Researcher: The target is a Cse2-family CRISPR-associated protein from Gammaproteobacteria, possibly just one domain of it. Its site consists mostly of helices, with a few loops alongside.

The target sequence is: MNKKSISRPFIEYLFKRIQQDKGFAARMRKADNPATEYQCWDTLASFDINLEFTNQRLPFTLVAAAIARSDQVMNGDLKIGRALALAFDDGNKNEQAIARLRRLLACSDIEELFHILRPLIRLVQSRKTPAIDYISLLDDLRWFYKDSERVKARWAQQFYKKEDDLQQEDA

The starting design, a 71-residue minibinder, is: MTEADFYLRLEDIEDVVFEGNQEERRQALKDAKELHKEFDAFIEANGGDREPFRLIGERFEDLFDDLDRFL

Structure prediction before any mutation:
């Protein structure tokens, strides 16, 4: 009954601290570089994140750096698979967008995923897309080692989602 | 050069592409072309098979596509 996911409190903490503390923000921007990753370890440890294992550590460092680079001020609703489609003019019909998705779906572990996803997130951030849901992205990355096929299916569903995904109001 | 070195060099170039100005991006294009030649040489030195290094190759493709979009 006292079960807690650390993804939401971690993400909300990042949004708050990055806006209040420029030094913290600078350290977080460098969290996705192996040479400077250790500068965010005190923050990770304060959330009881196991620093000994890359599959537990890397999801947090990737997202921390992404948030620190963004001008987003709070968590959004846009899922990463949909964000990828929206980054391209023709959306999910764009051949380059489909190629990027295919590369994500070919990843077998978090280290491969880190290499593909890092530049992909930066591309998404370079576009004028709605605010990204980093909480759901962090959850996906944390789950990847347990069931990568399910996470990949979720991203593909998000990418190919139709515009009429909202249920009709009971009109 | 090792496989890991290519990832680190690519990360440096990507940082310039997404955060730099147009002049810096033109230099990044030159740097990316030079690194890609080094990658081709690395492939040949390692038997000519690209499949073990597929992820690096794909990051180069994405990098050049992004440079084309930004320049």
């Amino acid at each position: 009954m006292n079960k807690k996911s650390i993804s939401r409190p971690f993400i909300e903490y990042l949004f708050k601290r990055i806006q209040q503390d420029k030094g913290f923000a600078a350290r977080m921007r460098k969290a996705d570089n192996p040479a400077t990753e250790y500068q965010c370890w005190d923050t990770l440890a304060s959330f009881d994140i196991n620093l000994e294992f890359t599959n537990q550590r890397l999801p947090f460092t990737l997202v921390a750096a992404a948030i620190a680079r963004s001008d987003q001020v709070m968590n959004g609703d846009l899922k990463i698979g949909r964000a990828l489609a929206l980054a391209f003019d023709d959306g999910n019909k764009n051949e380059q967008a489909i190629a990027r998705l295919r590369r994500l779906l070919a990843c077998s572990d978090i280290e491969e995923l880190f290499h593909i996803l890092r530049p992909l997130i930066r591309l998404v951030q370079s576009r004028k897309t709605p605010a990204i849901d980093y909480i759901s992205l962090l959850d996906d990355l944390r789950w990847f080692y347990k069931d990568s096929e399910r996470v990949k299916a979720r991203w593909a569903q998000q990418f190919y989602k139709k515009e009429d995904d909202l249920q009709q109001e009971d009109a | 050069m090792t496989e890991a070195d290519f990832y680190l060099r690519l990360e440096d170039i990507e940082d310039v592409v997404f955060e730099g100005n147009q002049e810096e991006r033109r230099q990044a294009l030159k740097d990316a072309k030079e690194l890609h030649k080094e990658f081709d040489a690395f492939i040949e030195a390692n038997g000519g098979d690209r499949e073990p290094f597929r992820l690096i190759g794909e990051r180069f493709e994405d990098l050049f596509d992004d440079l084309d979009r930004f320049l």

Modeller: However plausible they seem, all the structures and binding effects here are computed, not measured. Each design makes substitutions in the best binder so far, the incumbent.

Researcher: In binder helix 1, Glu14 forms a salt bridge with target Arg118 and rests against Pro119, while Glu19 pairs with target Arg29 and Arg122. Following p.Glu14Ile and p.Glu19Lys, how does binding compare?

Modeller: It is predicted to be far worse, so the start remains the incumbent. No reliable pose emerges, but removing two acids and adding a positive charge beside arginines probably turns attraction into repulsion.

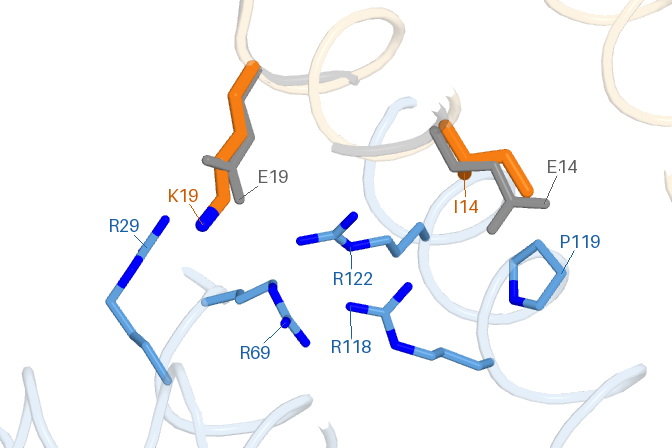
Substitutions p.Glu14Ile and p.Glu19Lys laid onto the earlier pose near target Arg29, Arg118 and Arg122, with old side chains gray, new ones orange and target residues blue. In every panel, a dashed line is a polar contact in that particular model; only those that persist from model to model count as bonds in the text.

Researcher: In helix 3, Glu58 lies against target Arg103 in a salt bridge, and Phe70 touches target Ser126. Imagine a version with p.Glu58Ser and p.Phe70Arg. How would its affinity compare?

Modeller: Its predicted affinity is lower, and its placement is uncertain. The lost charge pair or an extra arginine facing a basic surface could be responsible.

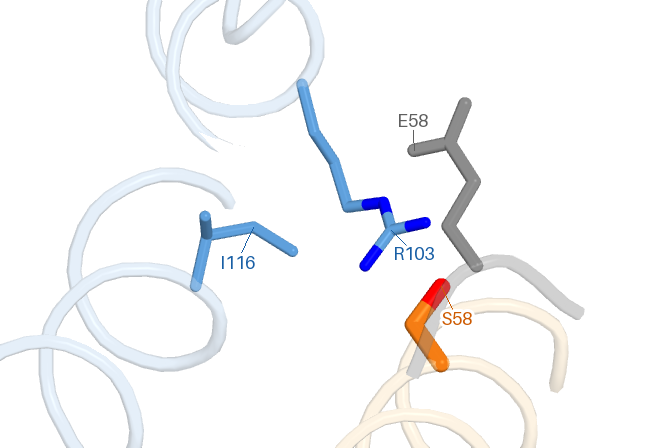
Substitution p.Glu58Ser with target Arg103 and Ile116.

Researcher: Binder Arg59 hydrogen-bonds to the backbone of target His115 and contacts His115 and Pro119, close to the like-charged Arg118. Binder Asp66 pairs with target Arg100. Is the design with p.Arg59Thr and p.Asp66Asn worse?

Modeller: Yes, it is predicted to be worse. There is no dependable pose to inspect, though threonine lacks arginine's reach and asparagine cannot form a salt bridge. Their effects cannot be separated.

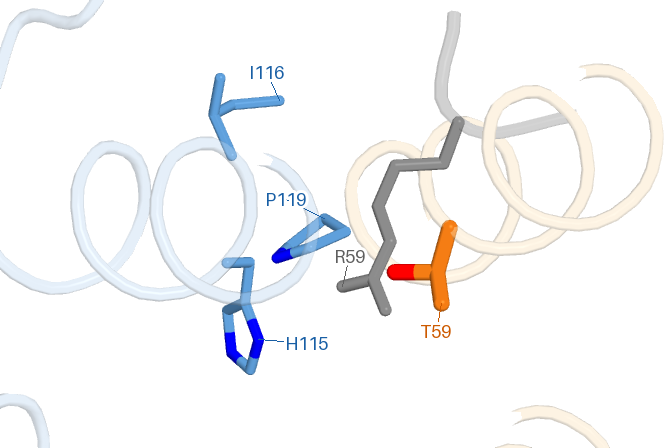
Substitution p.Arg59Thr with target His115, Ile116 and Pro119.

Researcher: Ala41, in binder helix 2, has no consistent target contact. Asp62, in helix 3, nestles against target Arg100 and Arg103, with salt bridges to both and a backbone hydrogen bond to Arg100. Do p.Ala41Glu and p.Asp62Gln help or hurt?

Modeller: They hurt predicted binding and leave the pose unresolved. I suspect glutamine gives up the charge pairs without compensation, though position 41 may contribute.

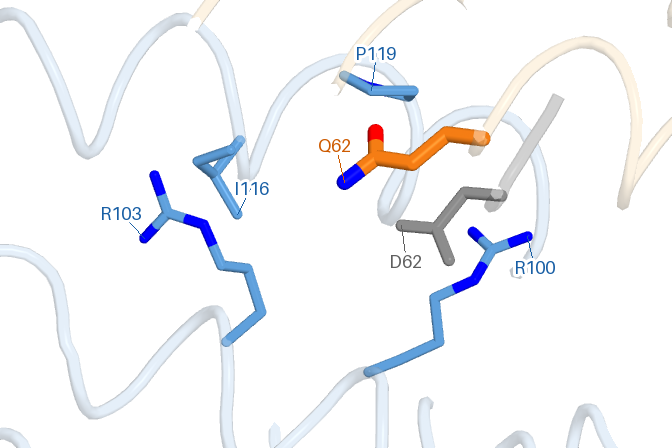
Substitution p.Asp62Gln with target Arg100, Arg103, Ile116 and Pro119.

Researcher: Glu11, in helix 1, leans on target Arg118. Following p.Glu11Phe, how does the binder compare?

Modeller: It is expected to bind far worse, with no trustworthy pose. A bulky, uncharged ring probably suits this polar spot much less than an acid does.

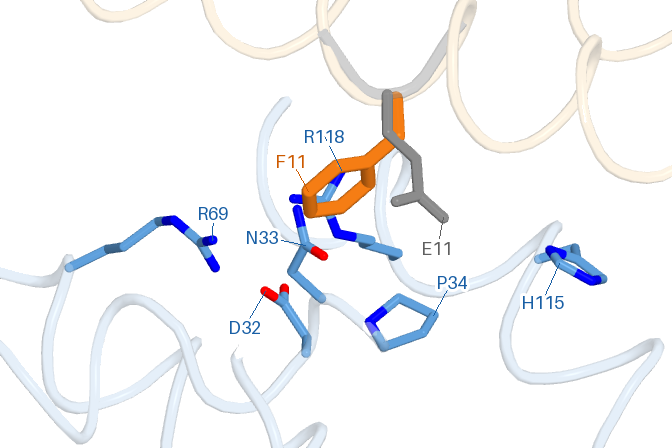
Substitution p.Glu11Phe laid onto the earlier pose near target Asn33, Arg69 and Arg118.

Researcher: Binder Glu58 still pairs with target Arg103, and binder Arg59 lies on target His115 and Pro119 near Arg118. With p.Glu58Ile and p.Arg59Asp, what happens to affinity?

Modeller: Predicted affinity is far higher, and this becomes the incumbent. Ile58 packs against target Glu112 and His115, while Asp59 hydrogen-bonds to His115 and pairs with Arg118. Helix 1 gains contacts with the target's Asn33 to Ala35 loop and loses some with Arg118. Replacing repulsion with attraction plausibly helps, as may the new packing, but neither substitution can take sole credit.

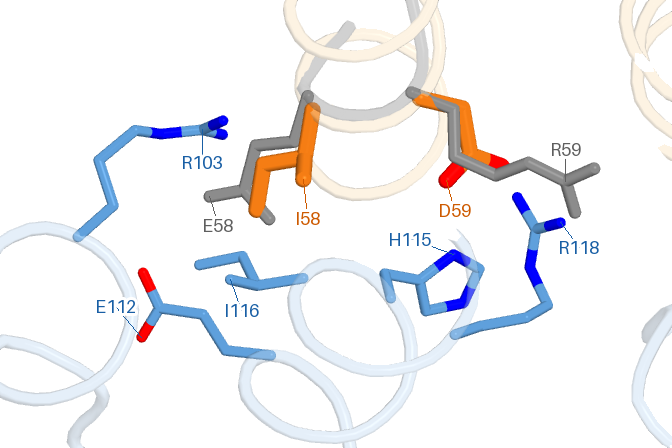
Substitutions p.Glu58Ile and p.Arg59Asp near target Glu112, His115 and Arg118, with the old binder laid onto the new pose.

Researcher: Binder Asp66 has its salt bridge to target Arg100. Is the p.Asp66Leu design worse than the incumbent?

Modeller: No, it is predicted to be better and is carried forward. Leu66 only grazes target Arg100, Pro119 and Leu123. Binder Phe18 reaches target Ser126, while binder Glu19 and Asp59 lose salt bridges. These contacts do not readily explain the gain; perhaps leucine is easier to shield from water here than an acid.

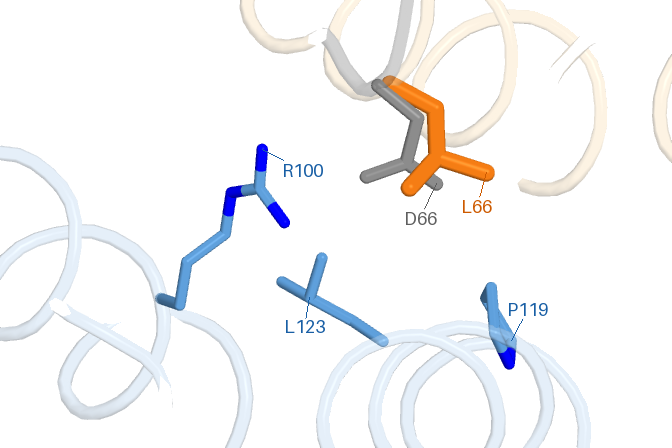
Substitution p.Asp66Leu with target Arg100, Pro119 and Leu123.

Researcher: In helix 3, Leu55 contacts target Glu111 and His115, and Ile58 contacts target Glu112 and His115. Do p.Leu55Asn and p.Ile58Glu help or hurt?

Modeller: They hurt greatly in the prediction, and the binder sits differently. Asn55 hydrogen-bonds to target Arg29 and the backbone of target Arg69, and Glu58 pairs with both arginines. Losing the hydrophobic pair likely undermines the previous arrangement.

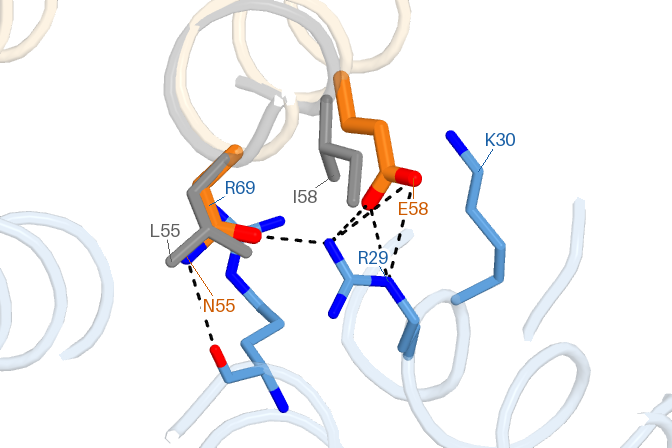
Substitutions p.Leu55Asn and p.Ile58Glu near target Arg29, Lys30 and Arg69, with the old binder laid onto the new pose.

Researcher: Tyr7, in helix 1, makes a backbone hydrogen bond with target Asn33 and rests on Pro34 and His115. How does binding compare after p.Tyr7Ser?

Modeller: Computed binding is worse. Serine keeps the hydrogen bond but loses the packing, which suggests that the ring's bulk matters.

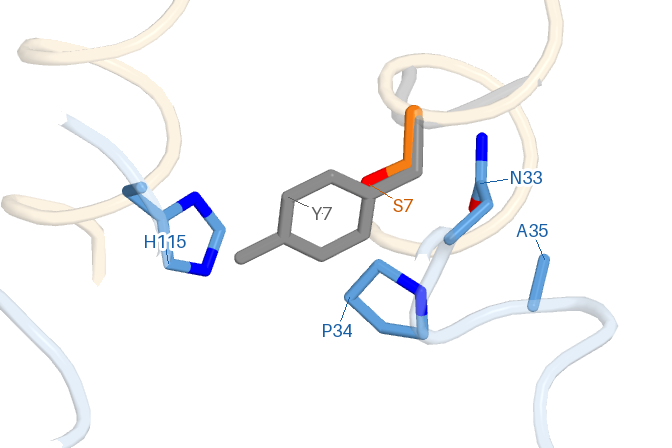
Substitution p.Tyr7Ser with target Asn33, Pro34 and His115.

Researcher: The binder's own Arg69, late in helix 3, hydrogen-bonds to the backbone of target Ala87 and touches Phe88 and Leu123, near the positive Arg127. Imagine p.Arg69Phe alone. How would affinity compare?

Modeller: Predicted affinity is roughly unchanged, so the incumbent stays. Phe69 contacts target Phe88, Leu123 and Arg127, and binder Asp65 gains a salt bridge to target Arg103. Relief from repulsion may offset the lost hydrogen bond.

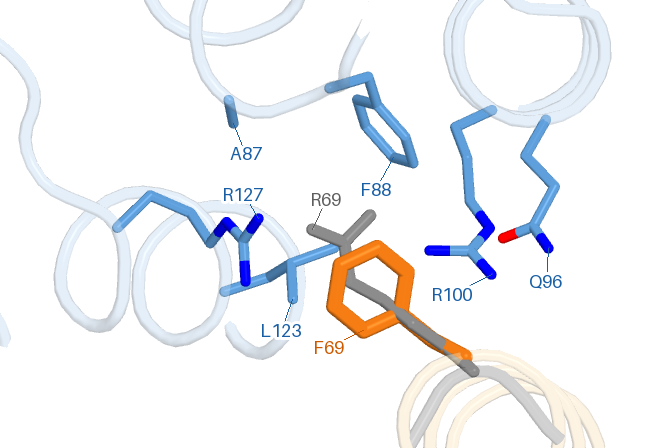
Substitution p.Arg69Phe with target Ala87, Phe88, Leu123 and Arg127.

Researcher: Binder Asp62 now pairs with target Arg103 and touches Pro119, while binder Arg69 still meets target Ala87, Phe88 and Leu123. Is the design with p.Asp62Met and p.Arg69Ile worse?

Modeller: No, modelled binding is better, and both substitutions join the incumbent. Met62 settles against target Ile116, Pro119 and Leu120, and Ile69 against target Phe88 and Leu123. Binder Ile58, Glu61 and Asp65 also gain packing. Covering this hydrophobic stretch is the likely benefit, though each substitution's share is unknown.

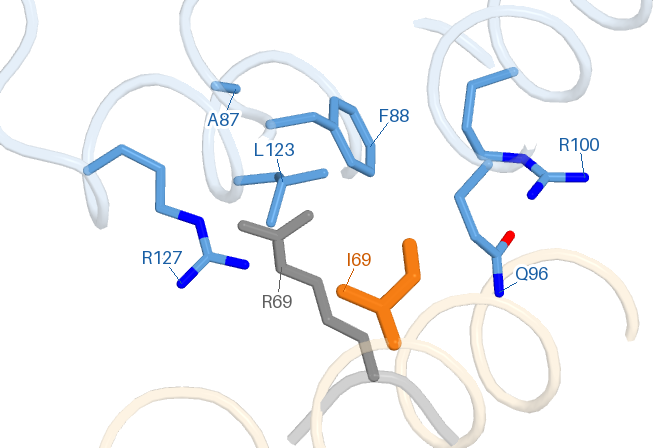
Substitution p.Arg69Ile with target Phe88, Leu123 and Arg127.

Researcher: Arg54, in helix 3, forms salt bridges with target Asp109 and Glu111. Does p.Arg54Met help or hurt?

Modeller: Neither, by the prediction, so Arg54 stays. Methionine makes no lasting target contact. Those salt bridges may gain little over each charge's interactions with water.

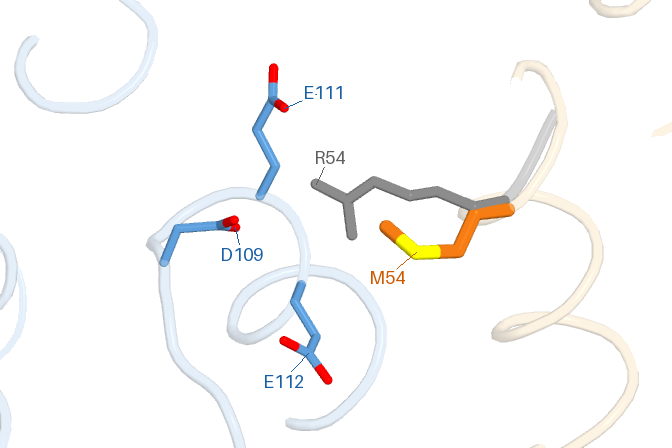
Substitution p.Arg54Met with target Asp109, Glu111 and Glu112.

Researcher: Ala4, early in helix 1, just brushes target Ala35. Following p.Ala4Trp, how does the binder compare?

Modeller: It is expected to bind comparably and is not adopted. Tryptophan lies against target Pro34 and Ala35, but that extra contact may be too peripheral to matter.

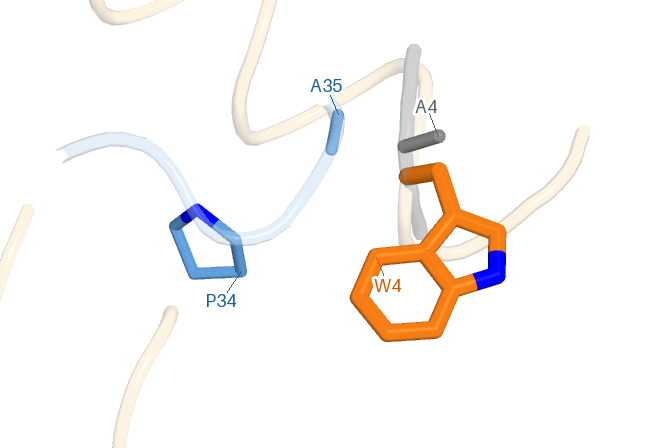
Substitution p.Ala4Trp with target Pro34 and Ala35.

Researcher: Phe18, in helix 1, covers target Arg122, Leu123 and Ser126, and binder Ile69 sits on target Phe88 and Leu123. What affinity would a version with p.Phe18Arg and p.Ile69Tyr have?

Modeller: A lower one, as predicted against the incumbent. Arg18 retains only target Arg122, a like charge. Tyr69 keeps the packing and adds hydrogen bonds to target Arg127 and the Ala87 backbone. That makes position 18 the likelier cause, although it is not isolated.

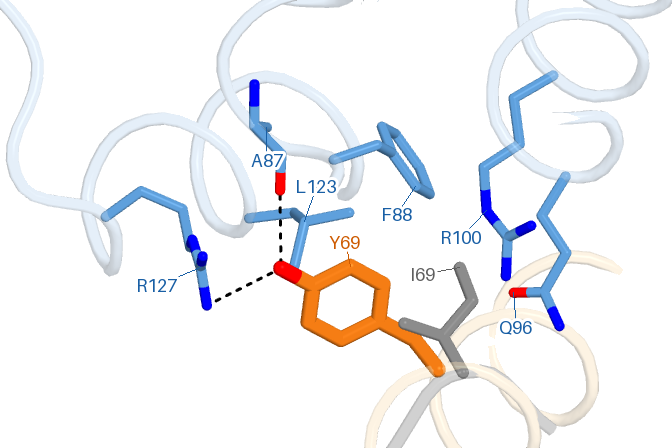
Substitution p.Ile69Tyr with target Ala87, Phe88, Leu123 and Arg127.

Researcher: Binder Ala4 skims target Ala35, and binder Arg54 pairs with target Asp109 and Glu111. Is the design with p.Ala4Met and p.Arg54Ser worse?

Modeller: No, predicted binding is equivalent, and the incumbent stands. Met4 reaches target Pro34 and Ala35, while Ser54 has no stable partner. Both positions again appear tolerant.

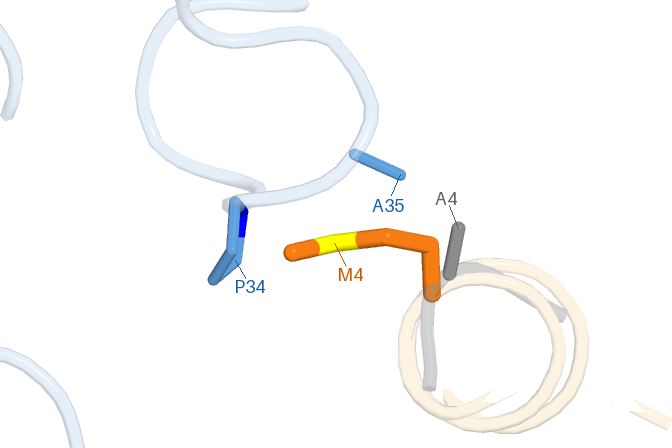
Substitution p.Ala4Met with target Pro34 and Ala35.

Researcher: Binder Asp59 touches and hydrogen-bonds to target His115, and binder Ile69 contacts target Phe88 and Leu123. Do p.Asp59Ile and p.Ile69Gln help or hurt?

Modeller: They hurt predicted binding severely. Ile59 touches His115 without the hydrogen bond, and Gln69 trades its packing for a hydrogen bond to target Arg100. Binder Tyr7 also loses target Asn33 and Pro34. Each substitution seems to remove a chemical match, one polar and one hydrophobic.

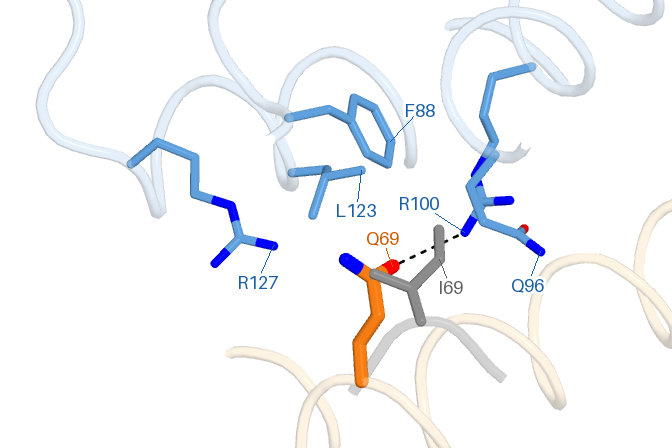
Substitution p.Ile69Gln with target Phe88, Arg100 and Leu123.

Researcher: Starting from those same contacts, Asp59 with target His115 and Ile69 with target Phe88 and Leu123, how does binding compare following p.Asp59Val and p.Ile69Asp?

Modeller: It is computed to be worse than the incumbent's. Val59 touches His115, but its side chain cannot hydrogen-bond. Asp69 leaves the hydrophobic patch for a salt bridge with target Arg100, which apparently fails to cover the losses.

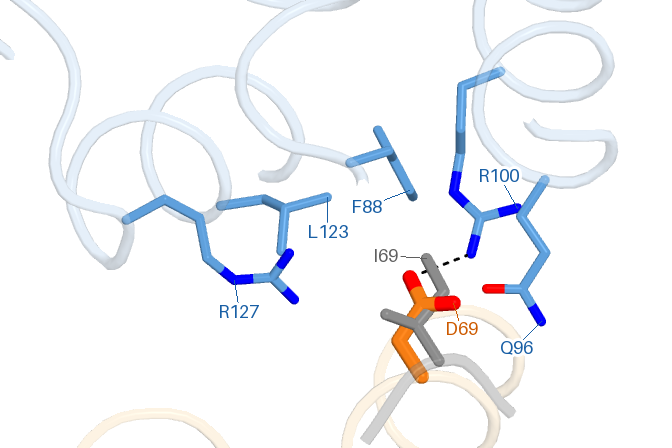
Substitution p.Ile69Asp with target Phe88, Arg100 and Leu123.

Researcher: Binder Tyr7 engages target Asn33, Pro34 and His115, and binder Phe70 now rests on target Leu123. Imagine p.Tyr7Phe with p.Phe70Trp. How would affinity compare?

Modeller: Predicted affinity is comparable, so neither is kept. Phe7 preserves the packing and backbone hydrogen bond, suggesting that the hydroxyl is dispensable. Trp70 adds target Ser126, and binder Asp59 regains its salt bridge to target Arg118, without evident benefit.

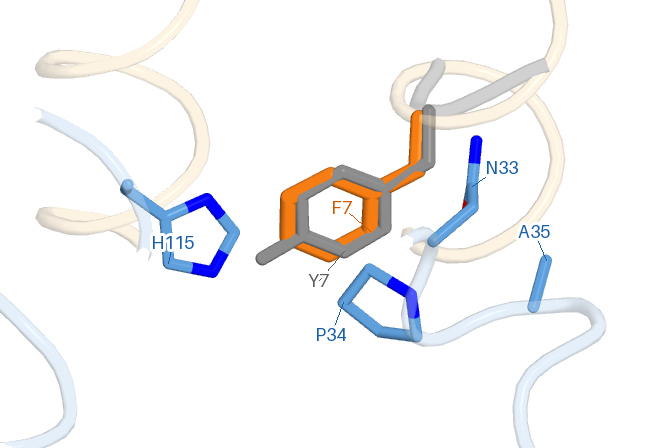
Substitution p.Tyr7Phe with target Asn33, Pro34 and His115.

Researcher: Which design is best overall?

Modeller: The one carrying p.Glu58Ile, p.Arg59Asp, p.Asp62Met, p.Asp66Leu and p.Arg69Ile. It is predicted to bind far better than the start, with a confidently modelled interface.

Its sequence is: MTEADFYLRLEDIEDVVFEGNQEERRQALKDAKELHKEFDAFIEANGGDREPFRLIGIDFEMLFDLLDIFL

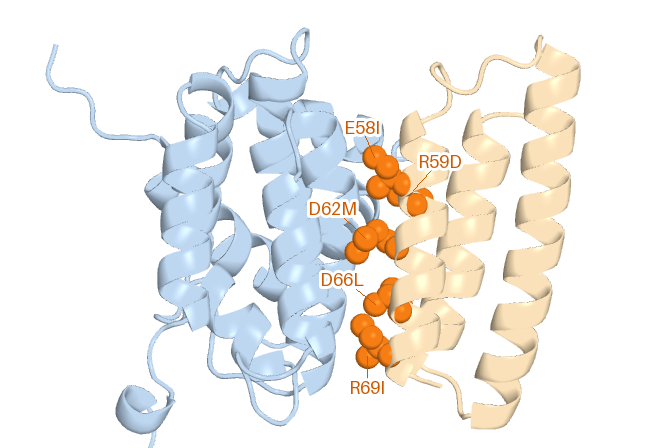
The whole final complex, with the target pale blue, the binder pale orange and side chains that differ from the start as orange spheres.

Researcher: What does this target want from a binder?

Modeller: The predictions favor a hydrophobic stripe on helix 3, with acids nearby. Binder Leu55 and Ile58 lie against target His115, Met62 covers target Ile116, Pro119 and Leu120, and Ile69 meets target Phe88 and Leu123. Leucine is preferred to aspartate at binder position 66. Asp59 supplies a hydrogen bond to target His115, while Glu61 and Asp65 pair with target Arg103 and Arg100.

On helix 1, they favor aromatic rings at positions 7 and 18, and acids such as Glu11 and Glu14 facing target arginines. Binder positions 4 and 54 tolerate the replacements tried. Several preferences rest on paired substitutions, but the predictions argue against positive charges beside the target's arginines, a bulky ring at 11, a small residue at 7, polar replacements at 55 and 58, and a nonpolar 59 combined with a polar 69.